# Mutating a nanobody against a HicB-like antitoxin

Our target was a bacterial protein containing a HicB-like antitoxin domain, and the sequence used may represent just one domain of it.

Target sequence: MSQKQQFTAIIEREGDGYVSLCPQLDIASQGNTVEEAKNNLIEALELFFEVTDPTEVRSRLHSEVFVTNLEVIVG

The site had two parts: an exposed strand edge, and beside it a helix bearing both hydrophobic and acidic side chains. Facing it was a nanobody of 117 residues.

Starting nanobody: EVQLVESGGGLVQPGRSLTLSCAASGFTFSPVIVGWYRQAPGKQRELVAAISEEYPNDADSVKGRFTISRDNAKNSIYLQMNSLRPEDTALYYCAALIYLGRLWLYWGQGTQVTVSS

This is the structural model for those sequences.
């Protein structure tokens, strides 16, 4: 029985499309819409887990990722 | 730039065999992980087979009938499909996770396989 596992997706506009990143595994994908970039990232993660030994997954995985905002003086 | 180009699709009769090829270009490393996917009309794209650098894995949906292999010298990935059935009719894509600073997923354009009497 498979289990659902939560991952963070960070999605950015790049040119006419979008780039998606999973920071926990440092895996990325892209798409023409936000939804496409998200779904392509899901497929990338599933491909990675399909063939990757659990020991190698643990060595690559950043289990805690925090997203926050910063105020910086520029100029 | 990175390109994945599938070939070898076509119309085949049930019970026959077909070999798909995926030619990779535009990078200096072997792909880390390669997968073959298929998408039938009205269905979600599904993983058929996947291979890492050393050892292959099979996807459960076509276990025993489809075999993935790679030839790193030719930058090519193959899907051998045996005992084809009408339900194998789909657009077949290769996809690769390639290390370019981080792992990036790239897709080919797809090659059509039609299994019909």
């Amino acid at each position: 029985m498979s289990q659902k596992q939560q991952f963070t997706a960070i999605i950015e506009r790049e040119g006419d499309g979008y780039v998606s990143l999973c920071p926990q595994l440092d895996i990325a994908s892209q798409g023409n819409t936000v939804e496409e970039a998200k779904n392509n990232l899901i497929e990338a993660l599933e491909l990675f887990f399909e063939v990757t030994d659990p020991t190698e997954v643990r060595s690559r995985l950043h289990s805690e990722v925090f997203v926050t905002n910063l105020e910086v003086i520029v100029g | 730039e990175v390109q994945l180009v599938e070939s070898g699709g076509g119309l085949v009769q049930p019970g026959r065999s077909l070999t798909l090829s995926c030619a990779a270009s535009g990078f200096t490393f072997s792909p880390v992980i390669v997968g073959w996917y298929r998408q039938a009309p009205g269905k979600q794209r599904e993983l058929v087979a996947a291979i890492s650098e050393e050892y292959p894995n099979d996807a459960d949906s076509v276990k025993g009938r489809f075999t993935i292999s790679r030839d790193n010298a030719k930058n090519s990935i193959y899907l051998q499909m045996n005992s084809l059935r009408p339900e194998d009719t789909a657009l077949y894509y290769c996809a690769a996770l390639i290390y370019l600073g981080r792992l990036w997923l790239y897709w080919g354009q797809g090659t059509q396989v039609t299994v019909s009497s």

Residues are numbered sequentially along each chain, without an antibody numbering scheme. All structures and all effects of mutations came from computational prediction, and none was measured.

Let's begin with how the nanobody sat. Its CDR3 loop ran along the strand edge, where binder Leu103 and Leu105 formed backbone hydrogen bonds with the target. Binder Ile33 and Leu97 lay against Leu47 and Phe48 of the target helix, and binder Arg45 and Arg102 formed salt bridges with target Glu43 and Asp26, respectively. At each step, a script mutated the best design so far, which we'll call the incumbent.

## Gly101Arg

With Gly101Arg, in CDR3, predicted affinity fell sharply, and the starting design stayed. The glycine had only grazed target Asp26, yet the arginine variant could not be placed reliably on the target. So little contact hardly explains the loss. Perhaps the loop needed a backbone shape that glycine adopts easily.

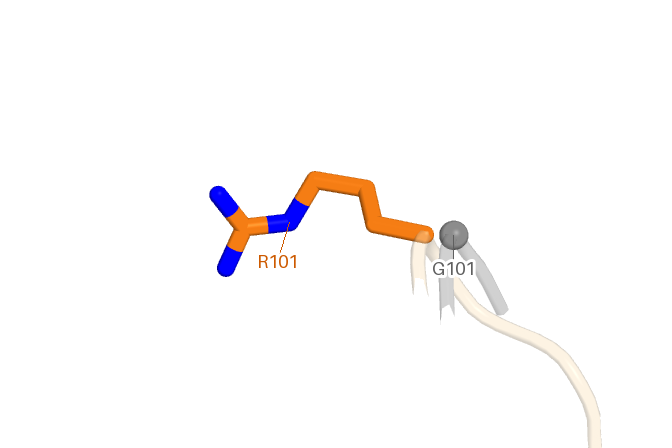
Gly101Arg, with the old side chain gray and the new one orange; target residues are blue in close-ups, though none was near enough to draw here. Each close-up shows one of several predicted models, with close polar atoms joined by dashes; only those that persist from model to model count as bonds in the text.

## Trp104Asn

Trp104Asn, further along CDR3, was computed to be unfavorable and was dropped. The tryptophan had covered Val19, Ala28 and Ser29 on the target's strands. Asparagine gave no dependable model of the complex, but a small polar amide would plausibly be a poor substitute for that broad ring.

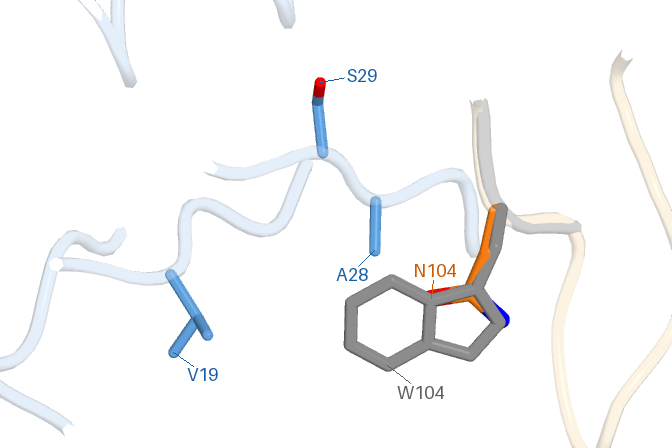
Trp104Asn beside target Val19, Ala28 and Ser29.

## Leu105Ile

The CDR3 mutation Leu105Ile was predicted to be tolerated, with no gain to displace the incumbent. Isoleucine preserved the backbone hydrogen bond to target Ala28 and the contact with Ala44, while exchanging Glu43 for Ser29. For two side chains of equal size, that was apparently an even trade.

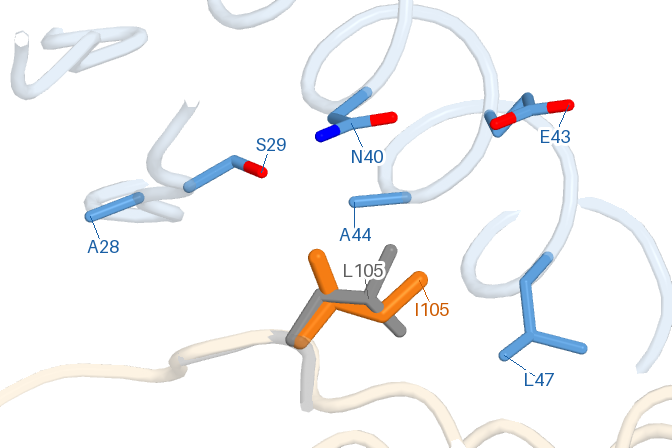
Leu105Ile among target Ala28, Ser29, Glu43, Ala44 and their neighbors.

## Arg102Gly

Removing a CDR3 side chain with Arg102Gly was predicted to weaken binding, so arginine stayed. It had rested against target Leu21 and paired its positive charge with Asp26. Glycine could do neither and may also have loosened the loop, although its complex was too uncertain to inspect.

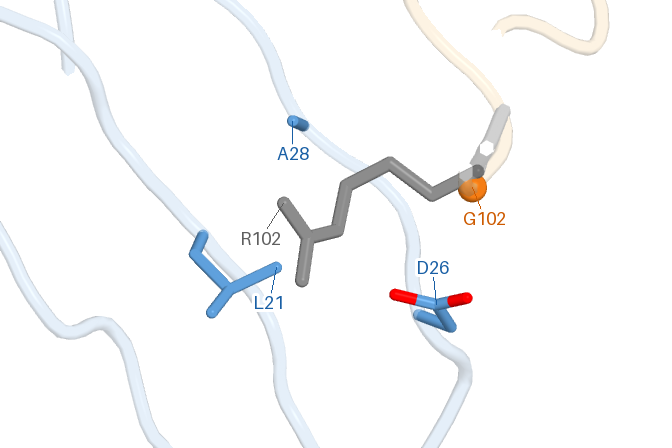
Arg102Gly with target Leu21, Asp26 and Ala28.

## Pro56Thr

The modelled interface improved with Pro56Thr, in CDR2, and this design became the incumbent. Proline had made no consistent contact, and threonine merely brushed target Val51. Now consider the neighbors. Binder Ala50 and Tyr55 settled against Val51, and binder Ser52 gained a hydrogen bond to its backbone. The benefit was probably indirect: replacing a rigid proline may have let CDR2 fit around the end of the helix.

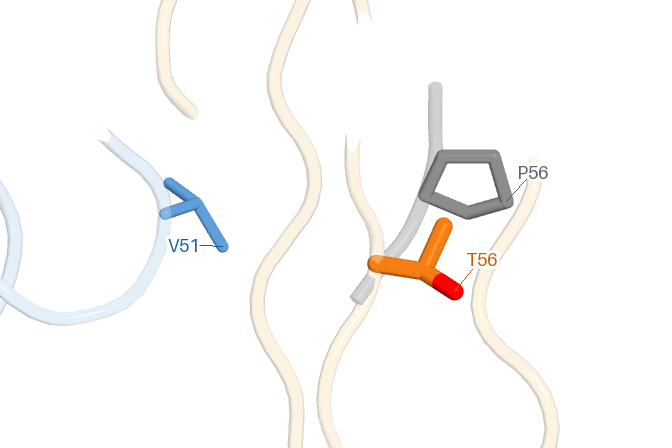
Pro56Thr near target Val51.

## Ser52Asp

Predicted affinity fell with Ser52Asp, also in CDR2, and the mutation was discarded. Aspartate still touched target Val51 but lost the hydrogen bond to its backbone. Binder Ala50 also came away from Val51, and Tyr55 from target Asp53. A serine hydroxyl can donate a hydrogen bond where a carboxylate cannot, and extra negative charge may have suited this acidic region poorly.

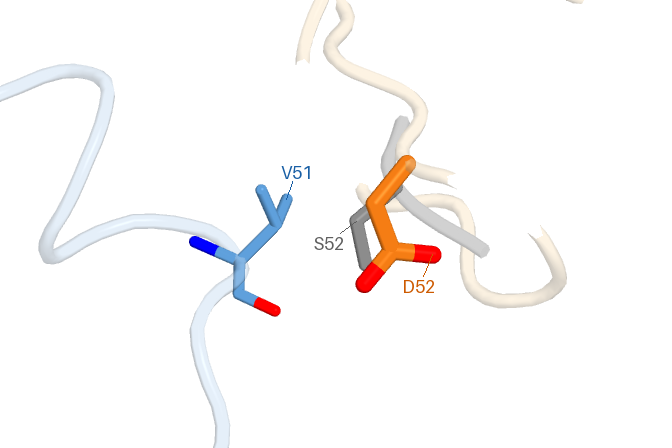
Ser52Asp next to target Val51.

## Trp104Thr

Trp104Thr was predicted to be severely damaging and was not kept. Tryptophan had again been lying across target Val19, Ala28 and Ser29, whereas the threonine variant had no trustworthy placement. Together with the asparagine result, this suggested that the patch called for a large, mostly nonpolar side chain.

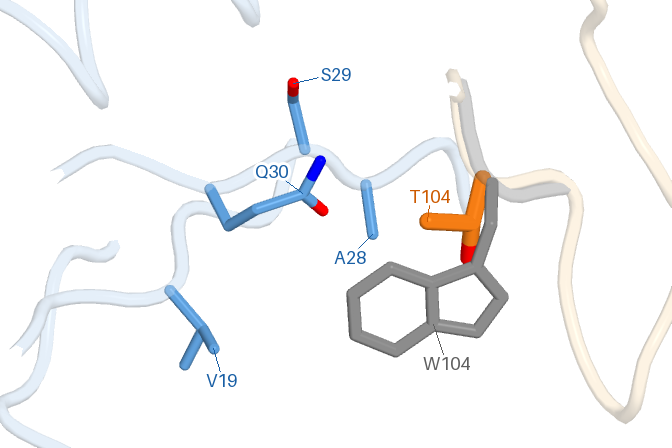
Trp104Thr with target Val19, Ala28, Ser29 and Gln30.

## Ala95Val

At the base of CDR3, Ala95Val was computed to be unfavorable, leaving the incumbent in place. Both residues only skimmed target Leu47, so the added bulk bought no packing, and binder Ala50 lost its contact with target Val51. The branched valine may have nudged the surrounding surface out of position.

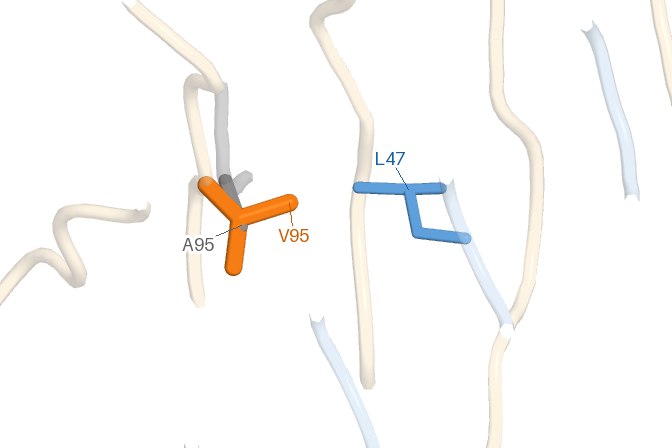
Ala95Val near target Leu47.

## Leu105Phe

Predicted affinity rose greatly with Leu105Phe, which joined Thr56 in a new incumbent. Phenylalanine retained leucine's backbone hydrogen bond with target Ala28 and its packing against Glu43 and Ala44. It also reached target Ser29, Asn40 and Leu47, and new hydrogen bonds involving the backbone linked it to Ser29 and Gln30. Nearby, framework Trp107 gained a hydrogen bond to target Asn40.

There was a price: binder Arg45 lost its salt bridge to target Glu43, and binder Leu97 left target Leu47. The likely reading is that a flat aromatic ring filled the space between strand and helix well enough to outweigh both losses.

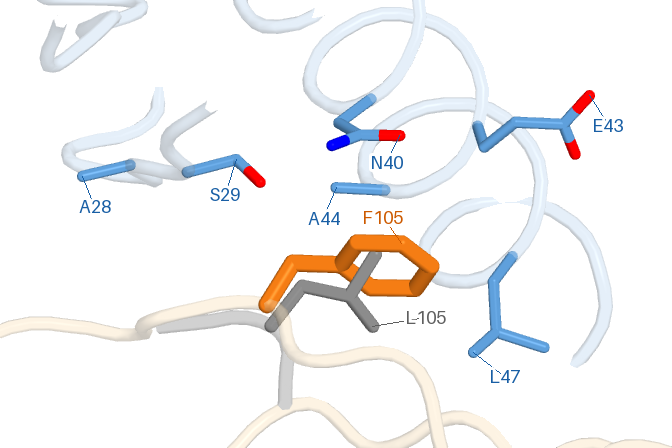
Leu105Phe among target Ala28, Ser29, Asn40, Glu43, Ala44 and Leu47.

## Tyr55Ala

Tyr55Ala, in CDR2, left predicted affinity about level, and the incumbent kept its tyrosine. That residue had leaned on target Val51 and Asp53 and hydrogen-bonded to the latter, while alanine scarcely reached Val51. Those contacts evidently added little, perhaps because water competed for them at the rim of the interface.

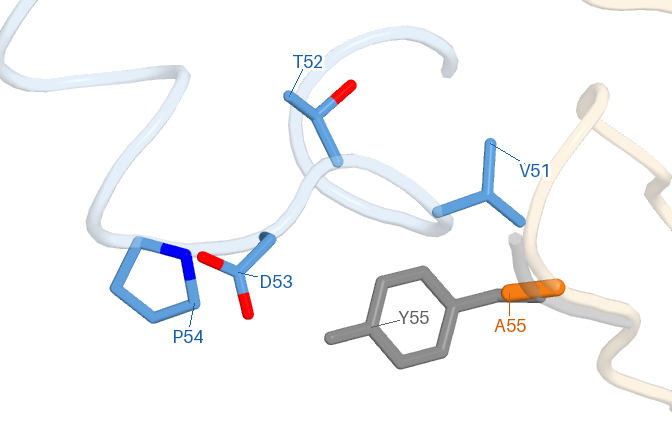
Tyr55Ala alongside target Val51, Thr52, Asp53 and Pro54.

## Phe105Val

The modelled interface deteriorated badly with Phe105Val, so phenylalanine remained. Valine held the backbone bond to target Ala28 and still touched Ser29 and Ala44, but it no longer packed against Asn40, Glu43 or Leu47. The hydrogen bonds to target Ser29 and Gln30 disappeared, as did the one from binder Trp107 to Asn40. Binder Arg45 recovered its salt bridge without making up the difference. Valine was presumably too short to span the space.

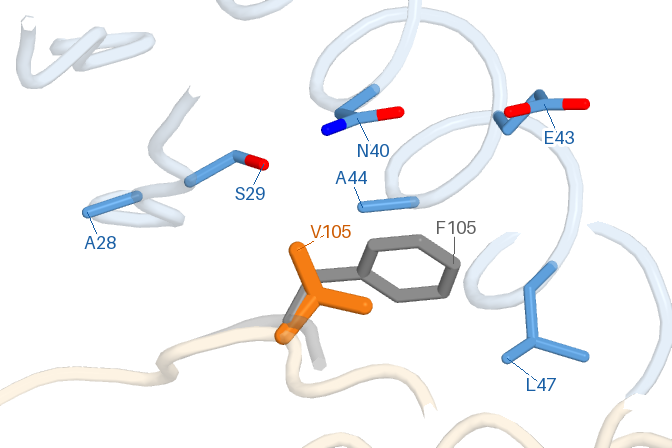
Phe105Val with target Ala28, Ser29, Asn40, Glu43, Ala44 and Leu47.

## Gly101Ile

Gly101Ile was computed to be highly unfavorable and was set aside. Isoleucine, like glycine, made only glancing contact with target Asp26, so the contacts offered no explanation. But a charged and a hydrophobic replacement had now both fared poorly, which pointed toward a need for glycine's backbone freedom.

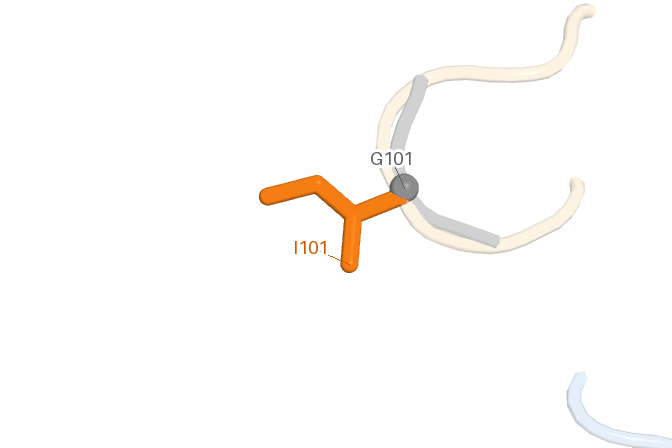
Gly101Ile, with no target residue close enough to be drawn.

## Leu103Tyr

In CDR3, Leu103Tyr was predicted to weaken binding, and the incumbent stood. Tyrosine maintained the backbone hydrogen bonds with target Asp26 and Ala28, along with the packing against Ile27 and Arg60. What it gave up was target Phe48. Its longer, hydroxyl-tipped ring seemed to fit this hydrophobic spot less well than leucine did.

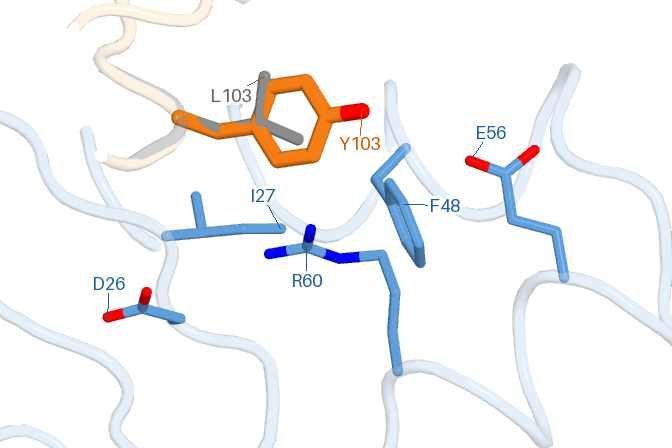
Leu103Tyr among target Asp26, Ile27, Phe48, Glu56 and Arg60.

## Leu97Phe

Leu97Phe, another CDR3 mutation, was computed to be roughly neutral and was not adopted. Leucine had rested on target Phe48, and phenylalanine added Ile27, Ala44 and Leu47. Elsewhere, the binder's own Leu47 shifted from target Glu50 to target Leu47, and binder Tyr55 gained a hydrogen bond to Glu50. Against that, binder Ile33 lost target Phe48, and Ser52 lost its hydrogen bond to target Val51. The gains and losses appeared to cancel.

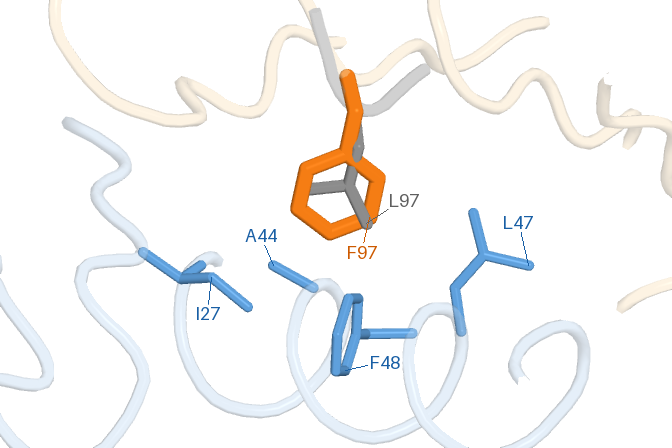
Leu97Phe facing target Ile27, Ala44, Leu47 and Phe48.

## Tyr55Ser

Predicted affinity hardly moved with Tyr55Ser, and the incumbent was unchanged. Serine replaced tyrosine's contacts with target Val51 and Asp53 by a hydrogen bond to the Val51 backbone. As with alanine, the aromatic ring seemed dispensable here.

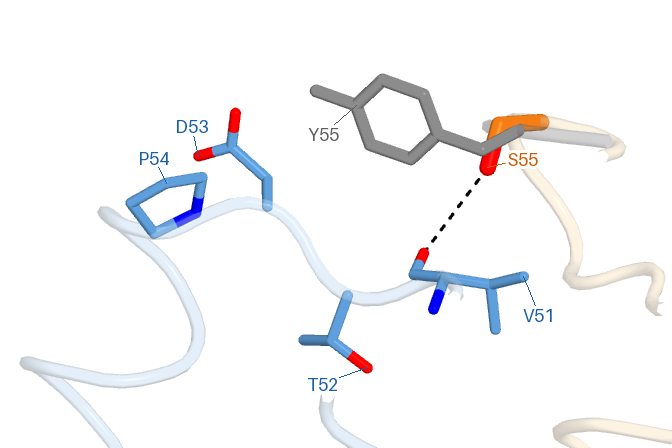
Tyr55Ser alongside target Val51, Thr52, Asp53 and Pro54.

## Leu103Gln

Leu103Gln brought a steep fall in predicted affinity and was rejected. The backbone bonds to target Asp26 and Ala28 survived, and glutamine even formed a hydrogen bond with Arg60. However, leucine's packing against target Ile27, Phe48 and Arg60 was gone. Recall that tyrosine had lost part of that packing and suffered less, which suggested that nonpolar fit mattered at this position.

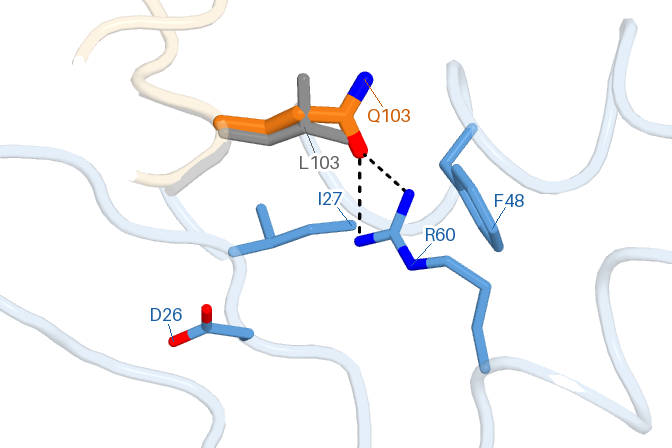
Leu103Gln with target Asp26, Ile27, Phe48 and Arg60.

## Gly35Phe

In CDR1, Gly35Phe was predicted to be very damaging, so glycine stayed. Where glycine had hardly met target Leu47, the ring pressed against both Leu47 and Val51. Framework Arg45 and Leu47 also gained contacts, with target Glu43 and Leu47 respectively. Yet binder Ile33 lost target Leu47, and Ser52 lost both its packing and its hydrogen bond with target Val51. The ring may have acted as a wedge, shifting the helix from its seat.

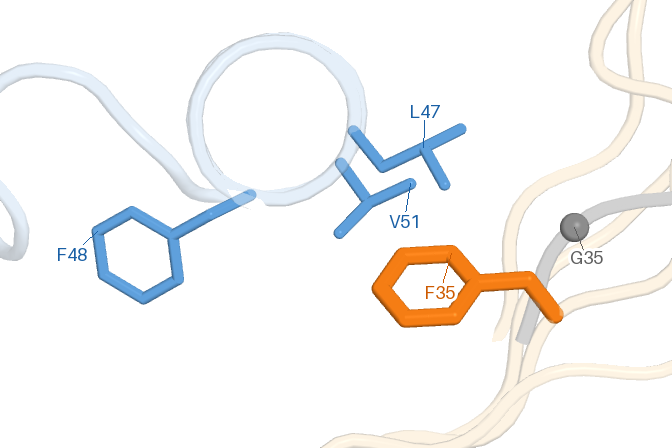
Gly35Phe facing target Leu47, Phe48 and Val51.

## Arg102Asn

With Arg102Asn the modelled interface deteriorated markedly, and the incumbent held. Asparagine made only faint contact with target Leu21, Asp26, Ala28 and Arg60, replacing neither arginine's packing nor its salt bridge to Asp26. Taken with the glycine result, this argued for a long, positively charged side chain.

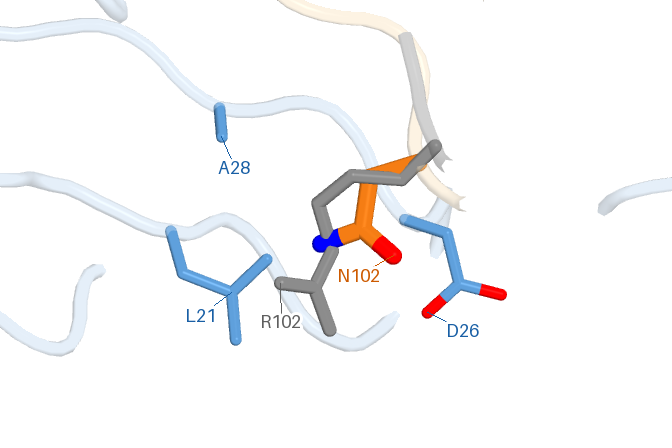
Arg102Asn near target Leu21, Asp26 and Ala28.

## Gly35Tyr

Gly35Tyr was predicted to weaken binding greatly and was not carried forward. Glycine had sat just within reach of target Leu47, and with tyrosine no convincing arrangement of the complex emerged. As with phenylalanine, there was probably too little room for a ring beneath the helix.

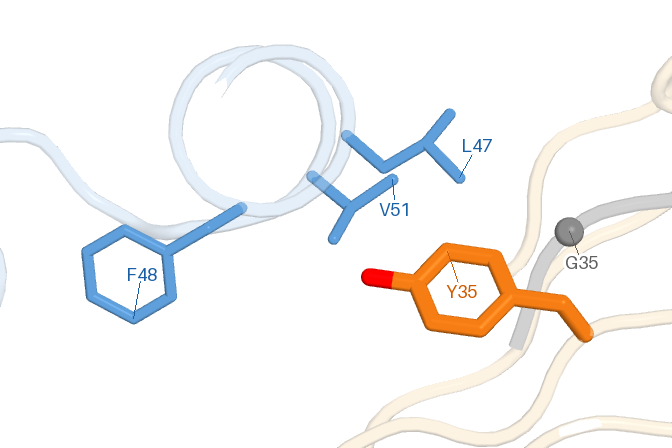
Gly35Tyr with target Leu47, Phe48 and Val51.

## Pro56Thr/Leu105Phe

The best design overall carried Pro56Thr/Leu105Phe. It was computed to be far more favorable than the start, and its interface was predicted with moderate confidence.

Final nanobody: EVQLVESGGGLVQPGRSLTLSCAASGFTFSPVIVGWYRQAPGKQRELVAAISEEYTNDADSVKGRFTISRDNAKNSIYLQMNSLRPEDTALYYCAALIYLGRLWFYWGQGTQVTVSS

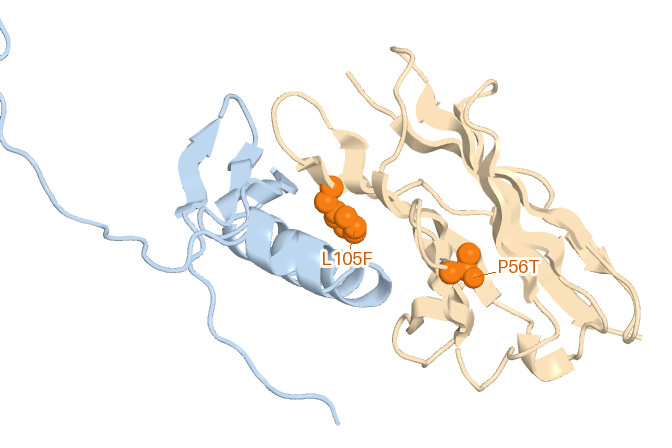
The whole final complex, with the target pale blue, the binder pale orange and the side chains changed by Pro56Thr/Leu105Phe as orange spheres.

## What this target wanted from a binder

So what should we take away? The predictions favored a CDR3 that paired its backbone with the target strand at Asp26 and Ala28, with binder positions 102 to 105 carrying the interface. They favored a long cation at 102 for target Asp26, an aliphatic leucine at 103 for Ile27 and Phe48, a broad tryptophan at 104 over Val19, Ala28 and Ser29, and phenylalanine at 105 between strand and helix.

Along the helix, the preferred design kept hydrophobic Ile33 and Leu97 against target Phe48, and a small hydrogen-bonding Ser52 at target Val51. Threonine was favored over proline at binder position 56, while position 55 tolerated small residues and position 97 tolerated phenylalanine.

The predictions argued against replacing binder Gly101, putting rings at 35 or 103, enlarging Ala95 to valine, placing an acid at 52, or using smaller or neutral polar residues in place of the favored CDR3 side chains. Above all, extra contacts were no guarantee of higher predicted affinity: the same phenylalanine was advantageous at 105, neutral at 97 and damaging at 35.